# Reshaping a minibinder against a DauR-like regulator

Let us begin with the surface that the binder covers. It has a hydrophobic patch where a helix meets strands, with a tryptophan at one edge and a more polar stretch of helices on the other side. It belongs to our target, a transcriptional regulator DauR-like HTH domain-containing protein from Actinomycetota.

Here is the target: MPHPLLEAVRPLVDAMGGELLAPAAAAPEDVVLRWEGEEVVAVRLPGLGDDSLDRIVEGLERVHGPLAALDRRTKQDLVRQLEARGAFTVRHGVETVAAALGVSRFTVYNYLRHVNEQRAKER

And here is the starting binder, 66 residues long: SLSFEEVREKMLERAKQYEGFEPTPAALNALDGVVKITMKATDGMSDKDKELVKDEYVALHVAFLQ

The binder's third helix lies across target Leu12, Met16, Leu33 and Trp35. Its second helix runs from target Asp77, past His64, to Pro11. Each candidate is built on the running best and compared with it. Nothing is measured in a laboratory: structures and outcomes alike are computed predictions.

## p.Asp49Arg + p.Phe64Asp + p.Gln66Arg

Carrying p.Asp49Arg + p.Phe64Asp + p.Gln66Arg, the binder is predicted to bind less well than the starting design. Originally, binder Asp49 rests against target Trp35, Gln66 grazes target Arg85, and Phe64 nestles among target Met16, Gly59, Leu60 and Val63. The candidate cannot be placed reliably. A carboxylate in that greasy site is a plausible cost, though all three replacements arrive together.

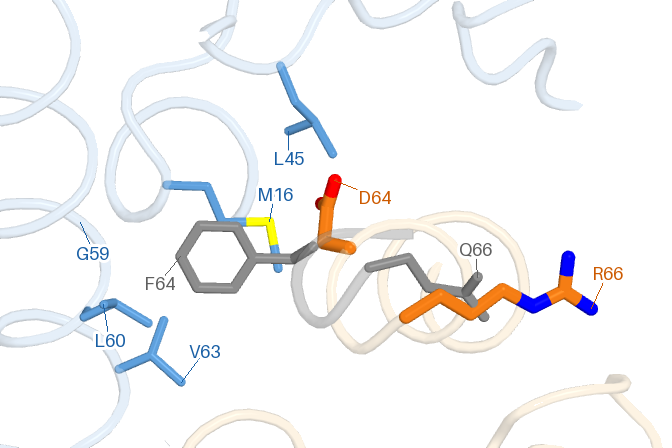
Here p.Phe64Asp + p.Gln66Arg is laid onto the earlier pose near target Met16, Leu60 and Val63, with old side chains gray, new ones orange and target residues blue. Throughout, dashed lines are the polar contacts of just the one model drawn; some don't hold up in repeat predictions, and the text doesn't count them.

## p.Asp49Ile

With p.Asp49Ile installed, we expect an inferior binder. The aspartate, early in the third helix, lies against target Trp35, and with isoleucine no dependable arrangement emerges. A hydrophobic neighbor for tryptophan sounds attractive, but this position may need a short, polar side chain.

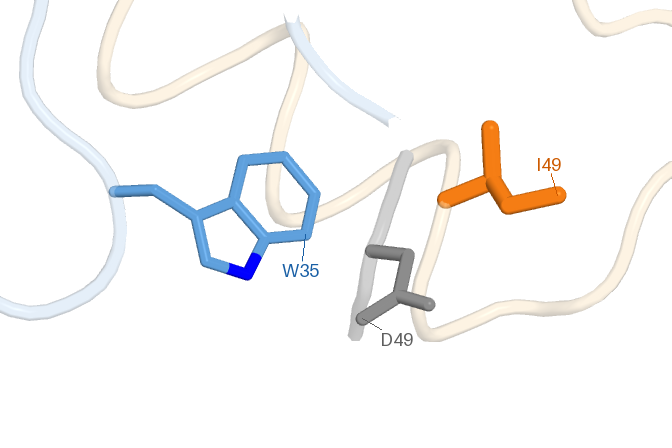
The p.Asp49Ile replacement is laid onto the earlier pose beside target Trp35.

## p.Val34Trp + p.Leu52Val

The pair p.Val34Trp + p.Leu52Val is likely a large setback. Binder Val34 normally meets target Leu12, and Leu52 covers target Trp35 and Glu36. The candidate's placement is uncertain. Tryptophan may crowd the first site, while valine shortens the reach at the second and suits a helix less well; we cannot separate the two.

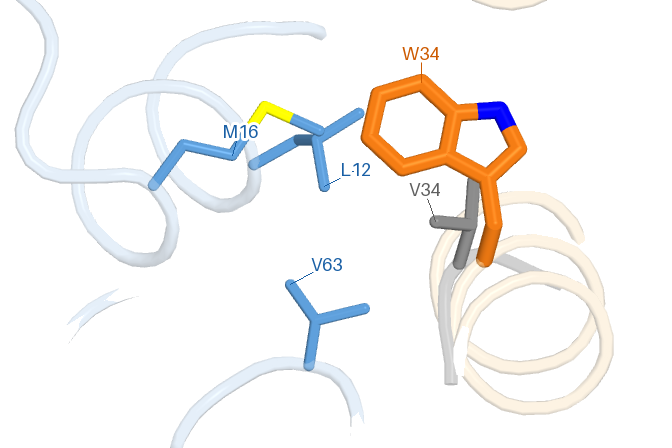
We see p.Val34Trp on the earlier pose, with target Leu12, Met16 and Val63.

## p.Met45Val

In the p.Met45Val candidate, the binder's modelled hold on the target is weaker. Met45, in the loop between the binder's second and third helices, only brushes target Pro4 and Ala8, yet valine leaves the docking unresolved. Such light contacts hardly explain this. Perhaps methionine helps to organize the loop.

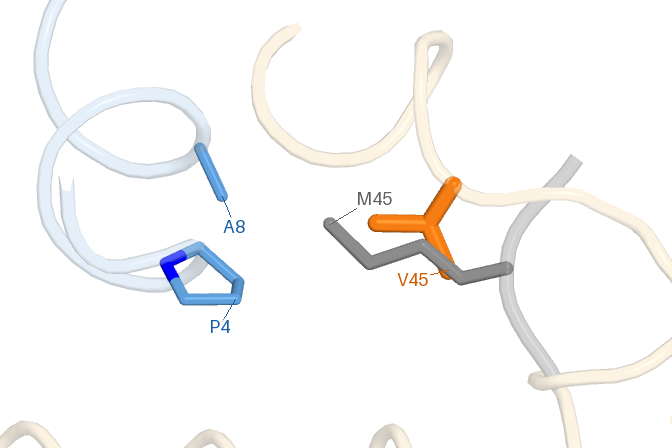
The p.Met45Val replacement is overlaid on the earlier pose near target Pro4 and Ala8.

## p.Thr24Gln + p.Met45Val + p.Leu52Tyr

The complex bearing p.Thr24Gln + p.Met45Val + p.Leu52Tyr is likely far looser than with the running best. Beforehand, binder Thr24 leans on target Asp77, and Leu52 on target Trp35 and Glu36; afterward, we have no trustworthy contacts to read. Valine at 45 is already unfavorable alone, and either larger side chain may add to the damage.

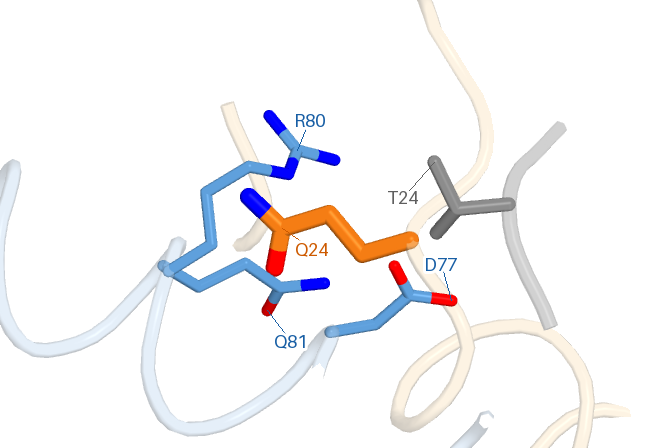
Here p.Thr24Gln is set on the earlier pose beside target Asp77, Arg80 and Gln81.

## p.Ala30Gly

Introducing p.Ala30Gly into the binder greatly raises its predicted affinity. Alanine, in the second helix, presses on target His64, whereas glycine only skims His64 and Val63. Next door, binder Asn29 now settles against target His64 and Thr74. Glycine usually costs a helix stability, but removing the methyl group seems to let this one seat more comfortably. This becomes the running best.

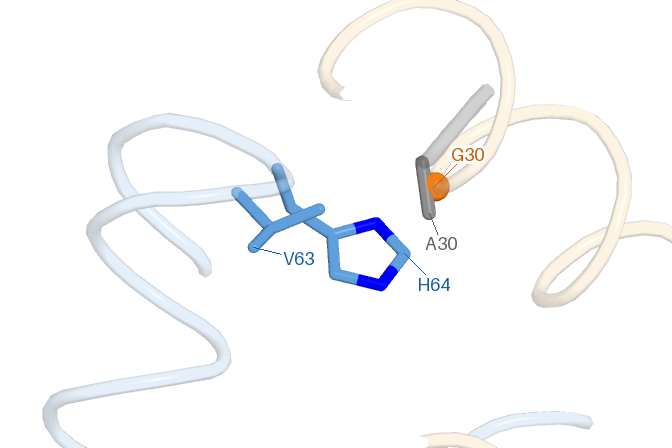
The p.Ala30Gly replacement appears with target Val63 and His64.

## p.Met45Gln

Carrying p.Met45Gln, the binder is severely impaired in predicted binding. The methionine makes only glancing contact with target Ala8, and the glutamine version finds no convincing placement. Glutamine has a similar length but is polar, so, recalling valine, we can infer that both shape and hydrophobicity matter here.

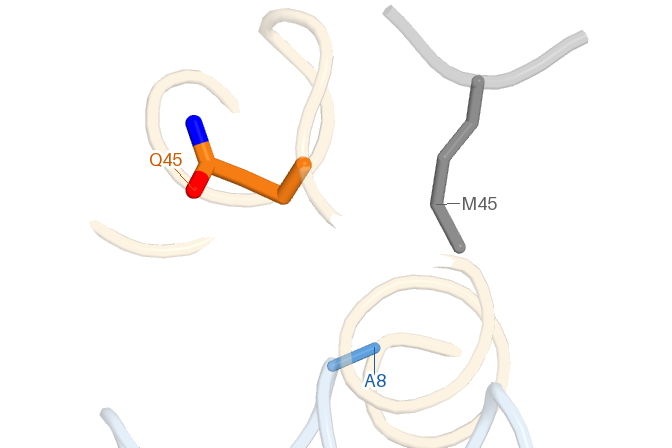
We see p.Met45Gln laid onto the earlier pose next to target Ala8.

## p.Ala41Leu + p.Lys48Ala + p.Glu56Ile

With p.Ala41Leu + p.Lys48Ala + p.Glu56Ile installed, the binder is expected to prove far inferior. In the running best, Ala41 grazes target Ala8 and Pro11, and Lys48 forms a salt bridge with target Glu36. Binder Glu56 lies along target Leu5 and Leu33 and hydrogen-bonds to the backbone of Arg34. The new geometry is uncertain, but alanine and isoleucine side chains can make neither polar link. Which replacement costs most remains open.

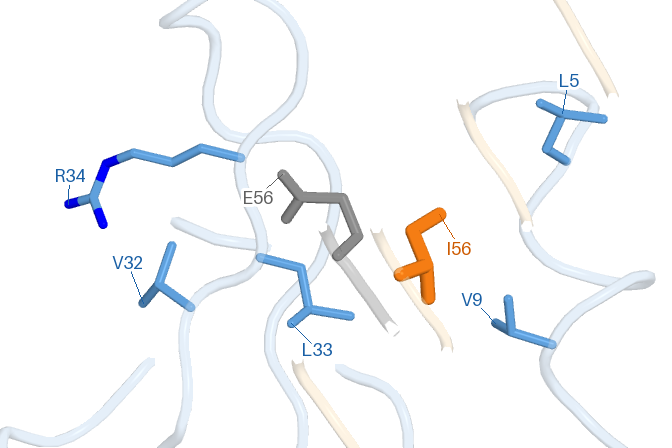
The p.Glu56Ile replacement is shown among target Leu5, Leu33 and Arg34.

## p.Asn29Ser + p.Asp55Glu

The combination p.Asn29Ser + p.Asp55Glu is likely a major setback. Binder Asn29 hydrogen-bonds to target His64 and touches Thr74, but the serine turns up against target Trp35, across the site. That suggests the whole binder is docked differently. Binder position 55 has no lasting contact either way, and we cannot assign the shift to one replacement.

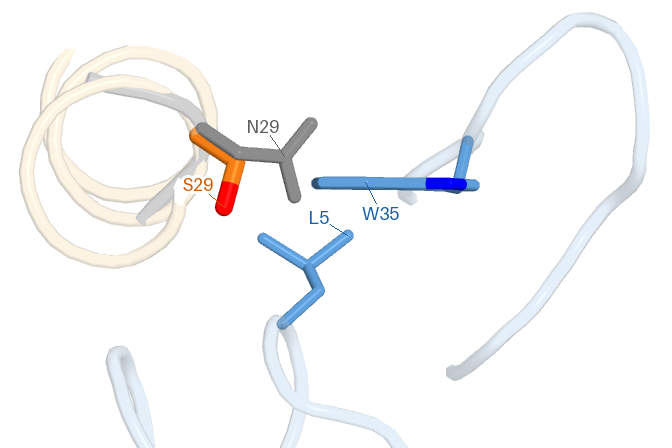
Here p.Asn29Ser appears near target Leu5 and Trp35, with the old binder laid onto the new pose.

## p.Phe21Tyr + p.Asn29Ser

In the p.Phe21Tyr + p.Asn29Ser candidate, the computed hold on the target is stronger. This time Ser29 keeps the hydrogen bond to target His64, while shedding asparagine's broader contact. Binder loop position 21 makes no steady contact with either ring. Elsewhere, binder Met45 closes onto target Ala8 as Tyr57 eases away from it. So the same serine fares differently in different company, and neither replacement earns sole credit. Both go into the running best.

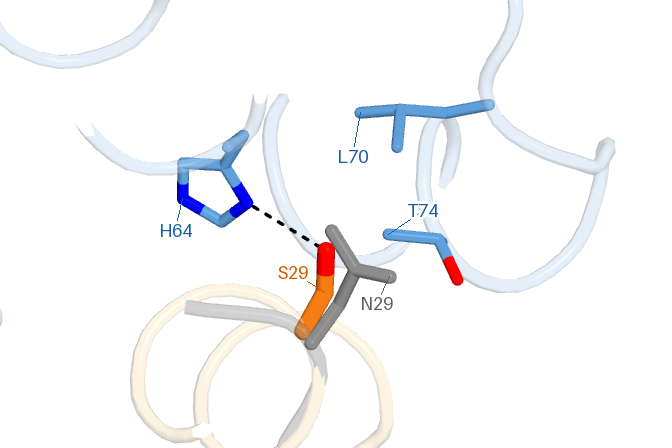
The p.Asn29Ser replacement is shown with target His64, Leu70 and Thr74.

## p.Ala26Met + p.Ala27Lys + p.Leu52Asp

The complex formed with p.Ala26Met + p.Ala27Lys + p.Leu52Asp is likely much looser. Binder Ala26 fits against target Asp77 and Leu78, its backbone hydrogen-bonding to Asp77, which binder Ala27 also brushes. No reliable arrangement survives the changes. Methionine may be too large there, and aspartate at binder position 52 would face the like charge of target Glu36; either could contribute.

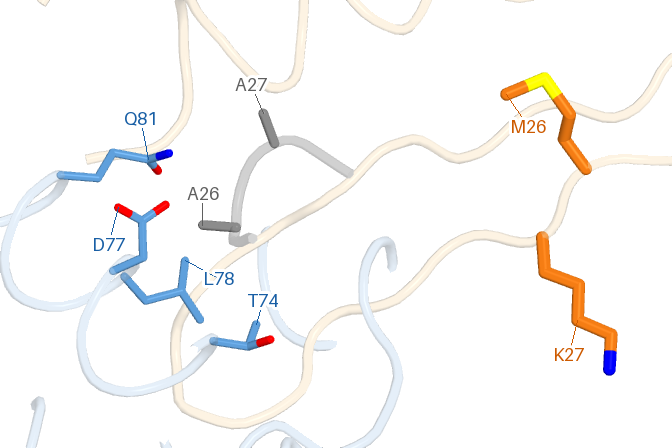
We see p.Ala26Met + p.Ala27Lys on the earlier pose, by target Thr74, Asp77, Leu78 and Gln81.

## p.Glu9Ala + p.Ala59Lys

Introducing p.Glu9Ala + p.Ala59Lys keeps the predicted affinity about where it is. Position 9, in the binder's first helix, has no steady target partner. At 59, alanine scarcely reaches target Val31, while lysine lies against it and hydrogen-bonds to the backbone of Val32. However, its charge comes close to target Arg34, which may cancel the benefit. The running best stays.

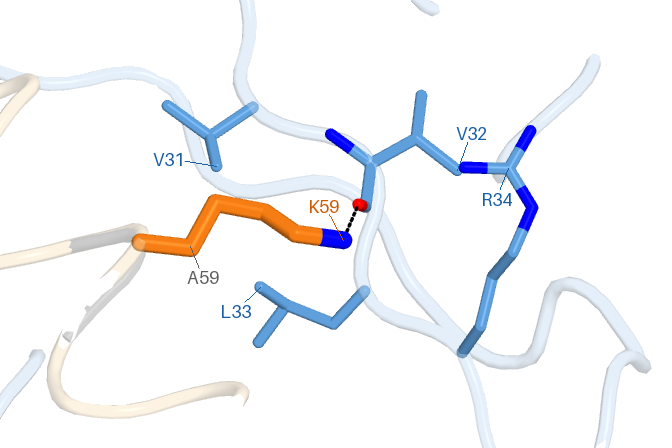
The p.Ala59Lys replacement appears beside target Val31, Val32, Leu33 and Arg34.

## p.Ser29His + p.Leu52Lys

Carrying p.Ser29His + p.Leu52Lys, the binder is essentially unchanged in predicted binding. His29 retains the hydrogen bond to target His64 and also reaches Leu70 and Thr74. Binder Lys52 still covers target Trp35 and forms a salt bridge with Glu36, but binder Lys48 loses its own bridge to that glutamate. Binder Pro25 and Met45 also give up some contact. Gains and losses appear to balance, and neither replacement is kept.

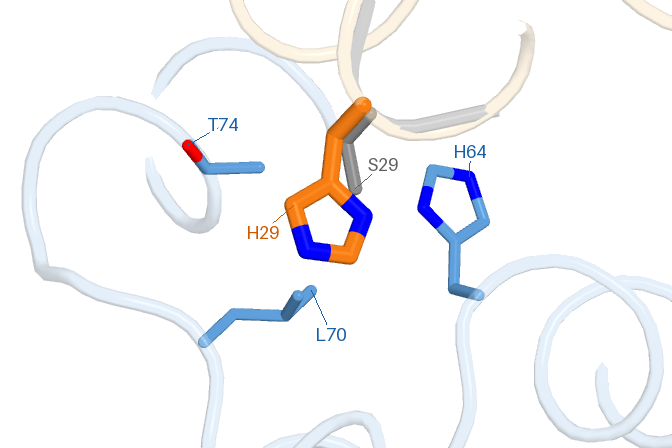
Here p.Ser29His is shown with target His64, Leu70 and Thr74.

## p.Pro23Ala

With p.Pro23Ala installed, we expect an equivalent binder. Neither side chain at this loop position steadily touches the target. Binder Tyr57 regains contact with target Ala8, and binder Pro25 loses target Arg73. Proline's rigidity seems dispensable here, but the running best does not change.

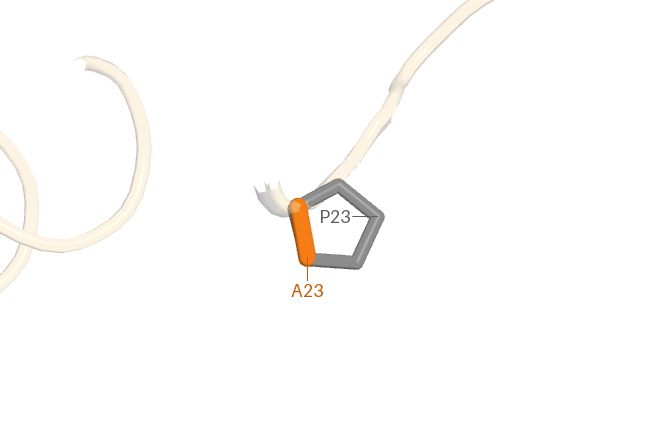
The p.Pro23Ala replacement is shown with no target residue close enough to draw.

## p.Ala59Lys

On its own, p.Ala59Lys is likely a wash. Again the lysine extends from the third helix to target Val31 and the backbone of Val32, and again it approaches the positive Arg34. An added hydrogen bond may buy little when repulsion comes with it. We keep the alanine.

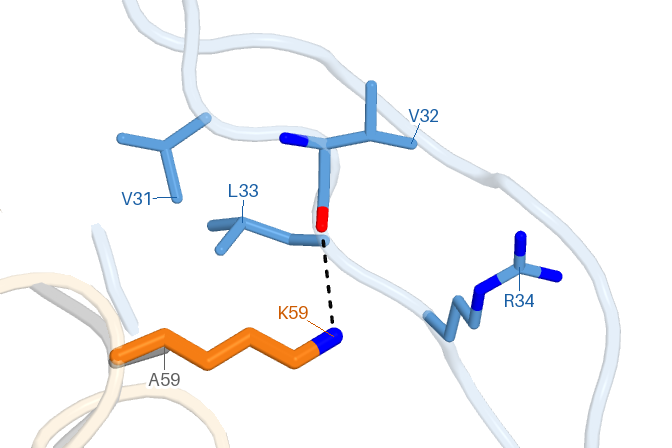
We see p.Ala59Lys alongside target Val31 through Arg34.

## p.Asp55Glu

In the p.Asp55Glu candidate, the modelled hold is about the same. Both acids lack a steady target partner, although binder Pro25 slips away from target Thr74. This replacement alone therefore does not reproduce the large loss we saw when it accompanied p.Asn29Ser in the Phe21 background. It is not carried forward.

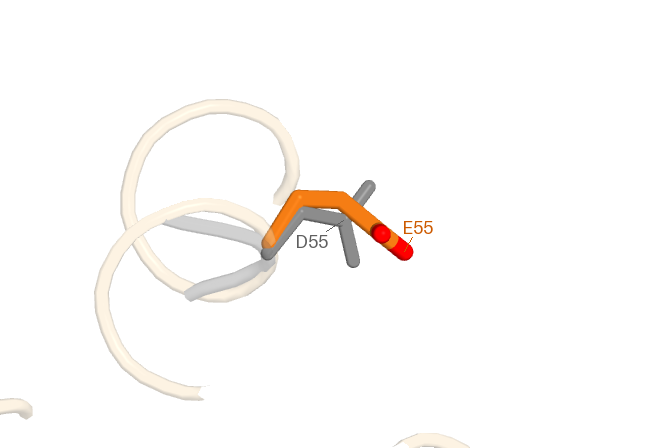
The p.Asp55Glu replacement appears without target residues, none being near enough to draw.

## p.Pro23Ala + p.Thr38Tyr + p.His61Tyr

The complex bearing p.Pro23Ala + p.Thr38Tyr + p.His61Tyr is likely tighter than with the running best. The contacts do not explain why. Binder positions 23 and 38 have no steady target partner, position 61 only grazes target Met16 before and after, and binder Phe64 loses contact with target Leu45. Since p.Pro23Ala alone is neutral, one or both tyrosines may help, perhaps by bracing the binder's helices. All three replacements join the running best.

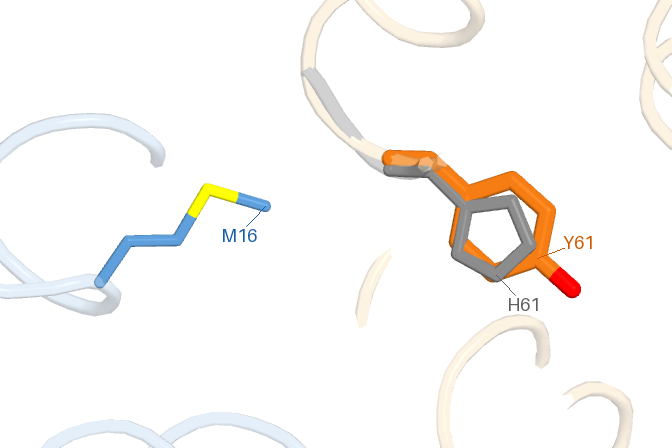
Here p.His61Tyr is shown next to target Met16.

## p.Ser29His + p.Gly30His

Introducing p.Ser29His + p.Gly30His lowers the predicted affinity. In the running best, Ser29 and the backbone of Gly30 hydrogen-bond to target His64. Both histidines bond to it too, and binder Glu22 gains a salt bridge with target Arg80. However, binder Thr24 loses its hydrogen bond to target Asp77, while binder Pro25 and Phe64 lose target Thr74 and Gly59, respectively. Histidine at 29 is tolerated in an earlier pairing, so bulk at 30 is the likelier, though unproven, cause. Neither is kept.

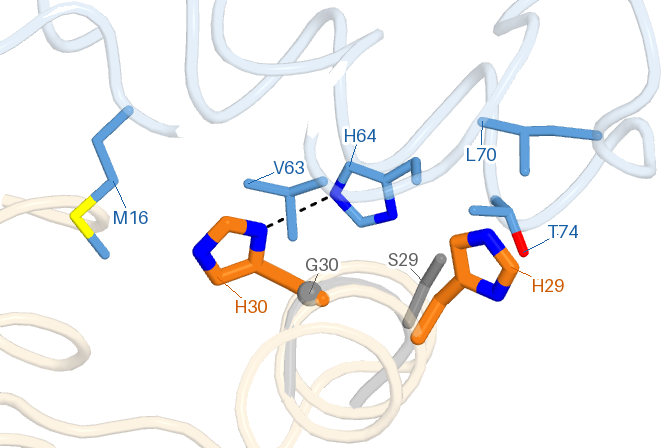
We see p.Ser29His + p.Gly30His with target Val63, His64, Leu70 and Thr74.

## p.Phe21Tyr + p.Pro23Ala + p.Asn29Ser + p.Ala30Gly + p.Thr38Tyr + p.His61Tyr

Together, these replacements make the overall best design. It is predicted to bind far better than the start, and its interface is modelled with confidence.

Here is its sequence: SLSFEEVREKMLERAKQYEGYEATPAALSGLDGVVKIYMKATDGMSDKDKELVKDEYVALYVAFLQ

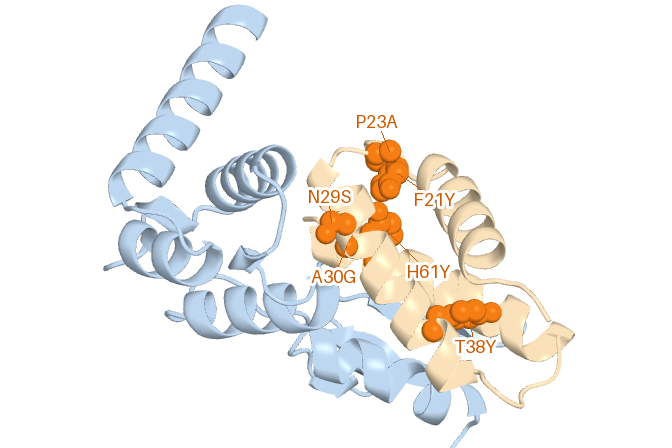
The whole final complex shows the target in pale blue and the binder in pale orange, with side chains that differ from the start as orange spheres.

So what does this target want? The predictions favor a hydrophobic center, with binder Val34, Ile37, Tyr57, Leu60 and Phe64 covering the patch around target Leu12 and Met16. At one edge, binder Asp49, Leu52 and Val53 surround target Trp35, a lysine pairs with target Glu36, and binder Glu56 bonds to the backbone of target Arg34. At the other, they favor compact residues: binder Thr24, Pro25 and Ala26 against target Asp77, and, facing target His64, a hydrogen-bonding side chain at 29 and glycine at 30. That glycine is the only gain traced to a single replacement.

The predictions argue against isoleucine at binder position 49, and against trading the long, hydrophobic Met45 for valine or glutamine. Less certainly, because these replacements come in groups, they disfavor added bulk at 26, 30 and 34, acids at 52 and 64, and stripping the polar links from 48 and 56.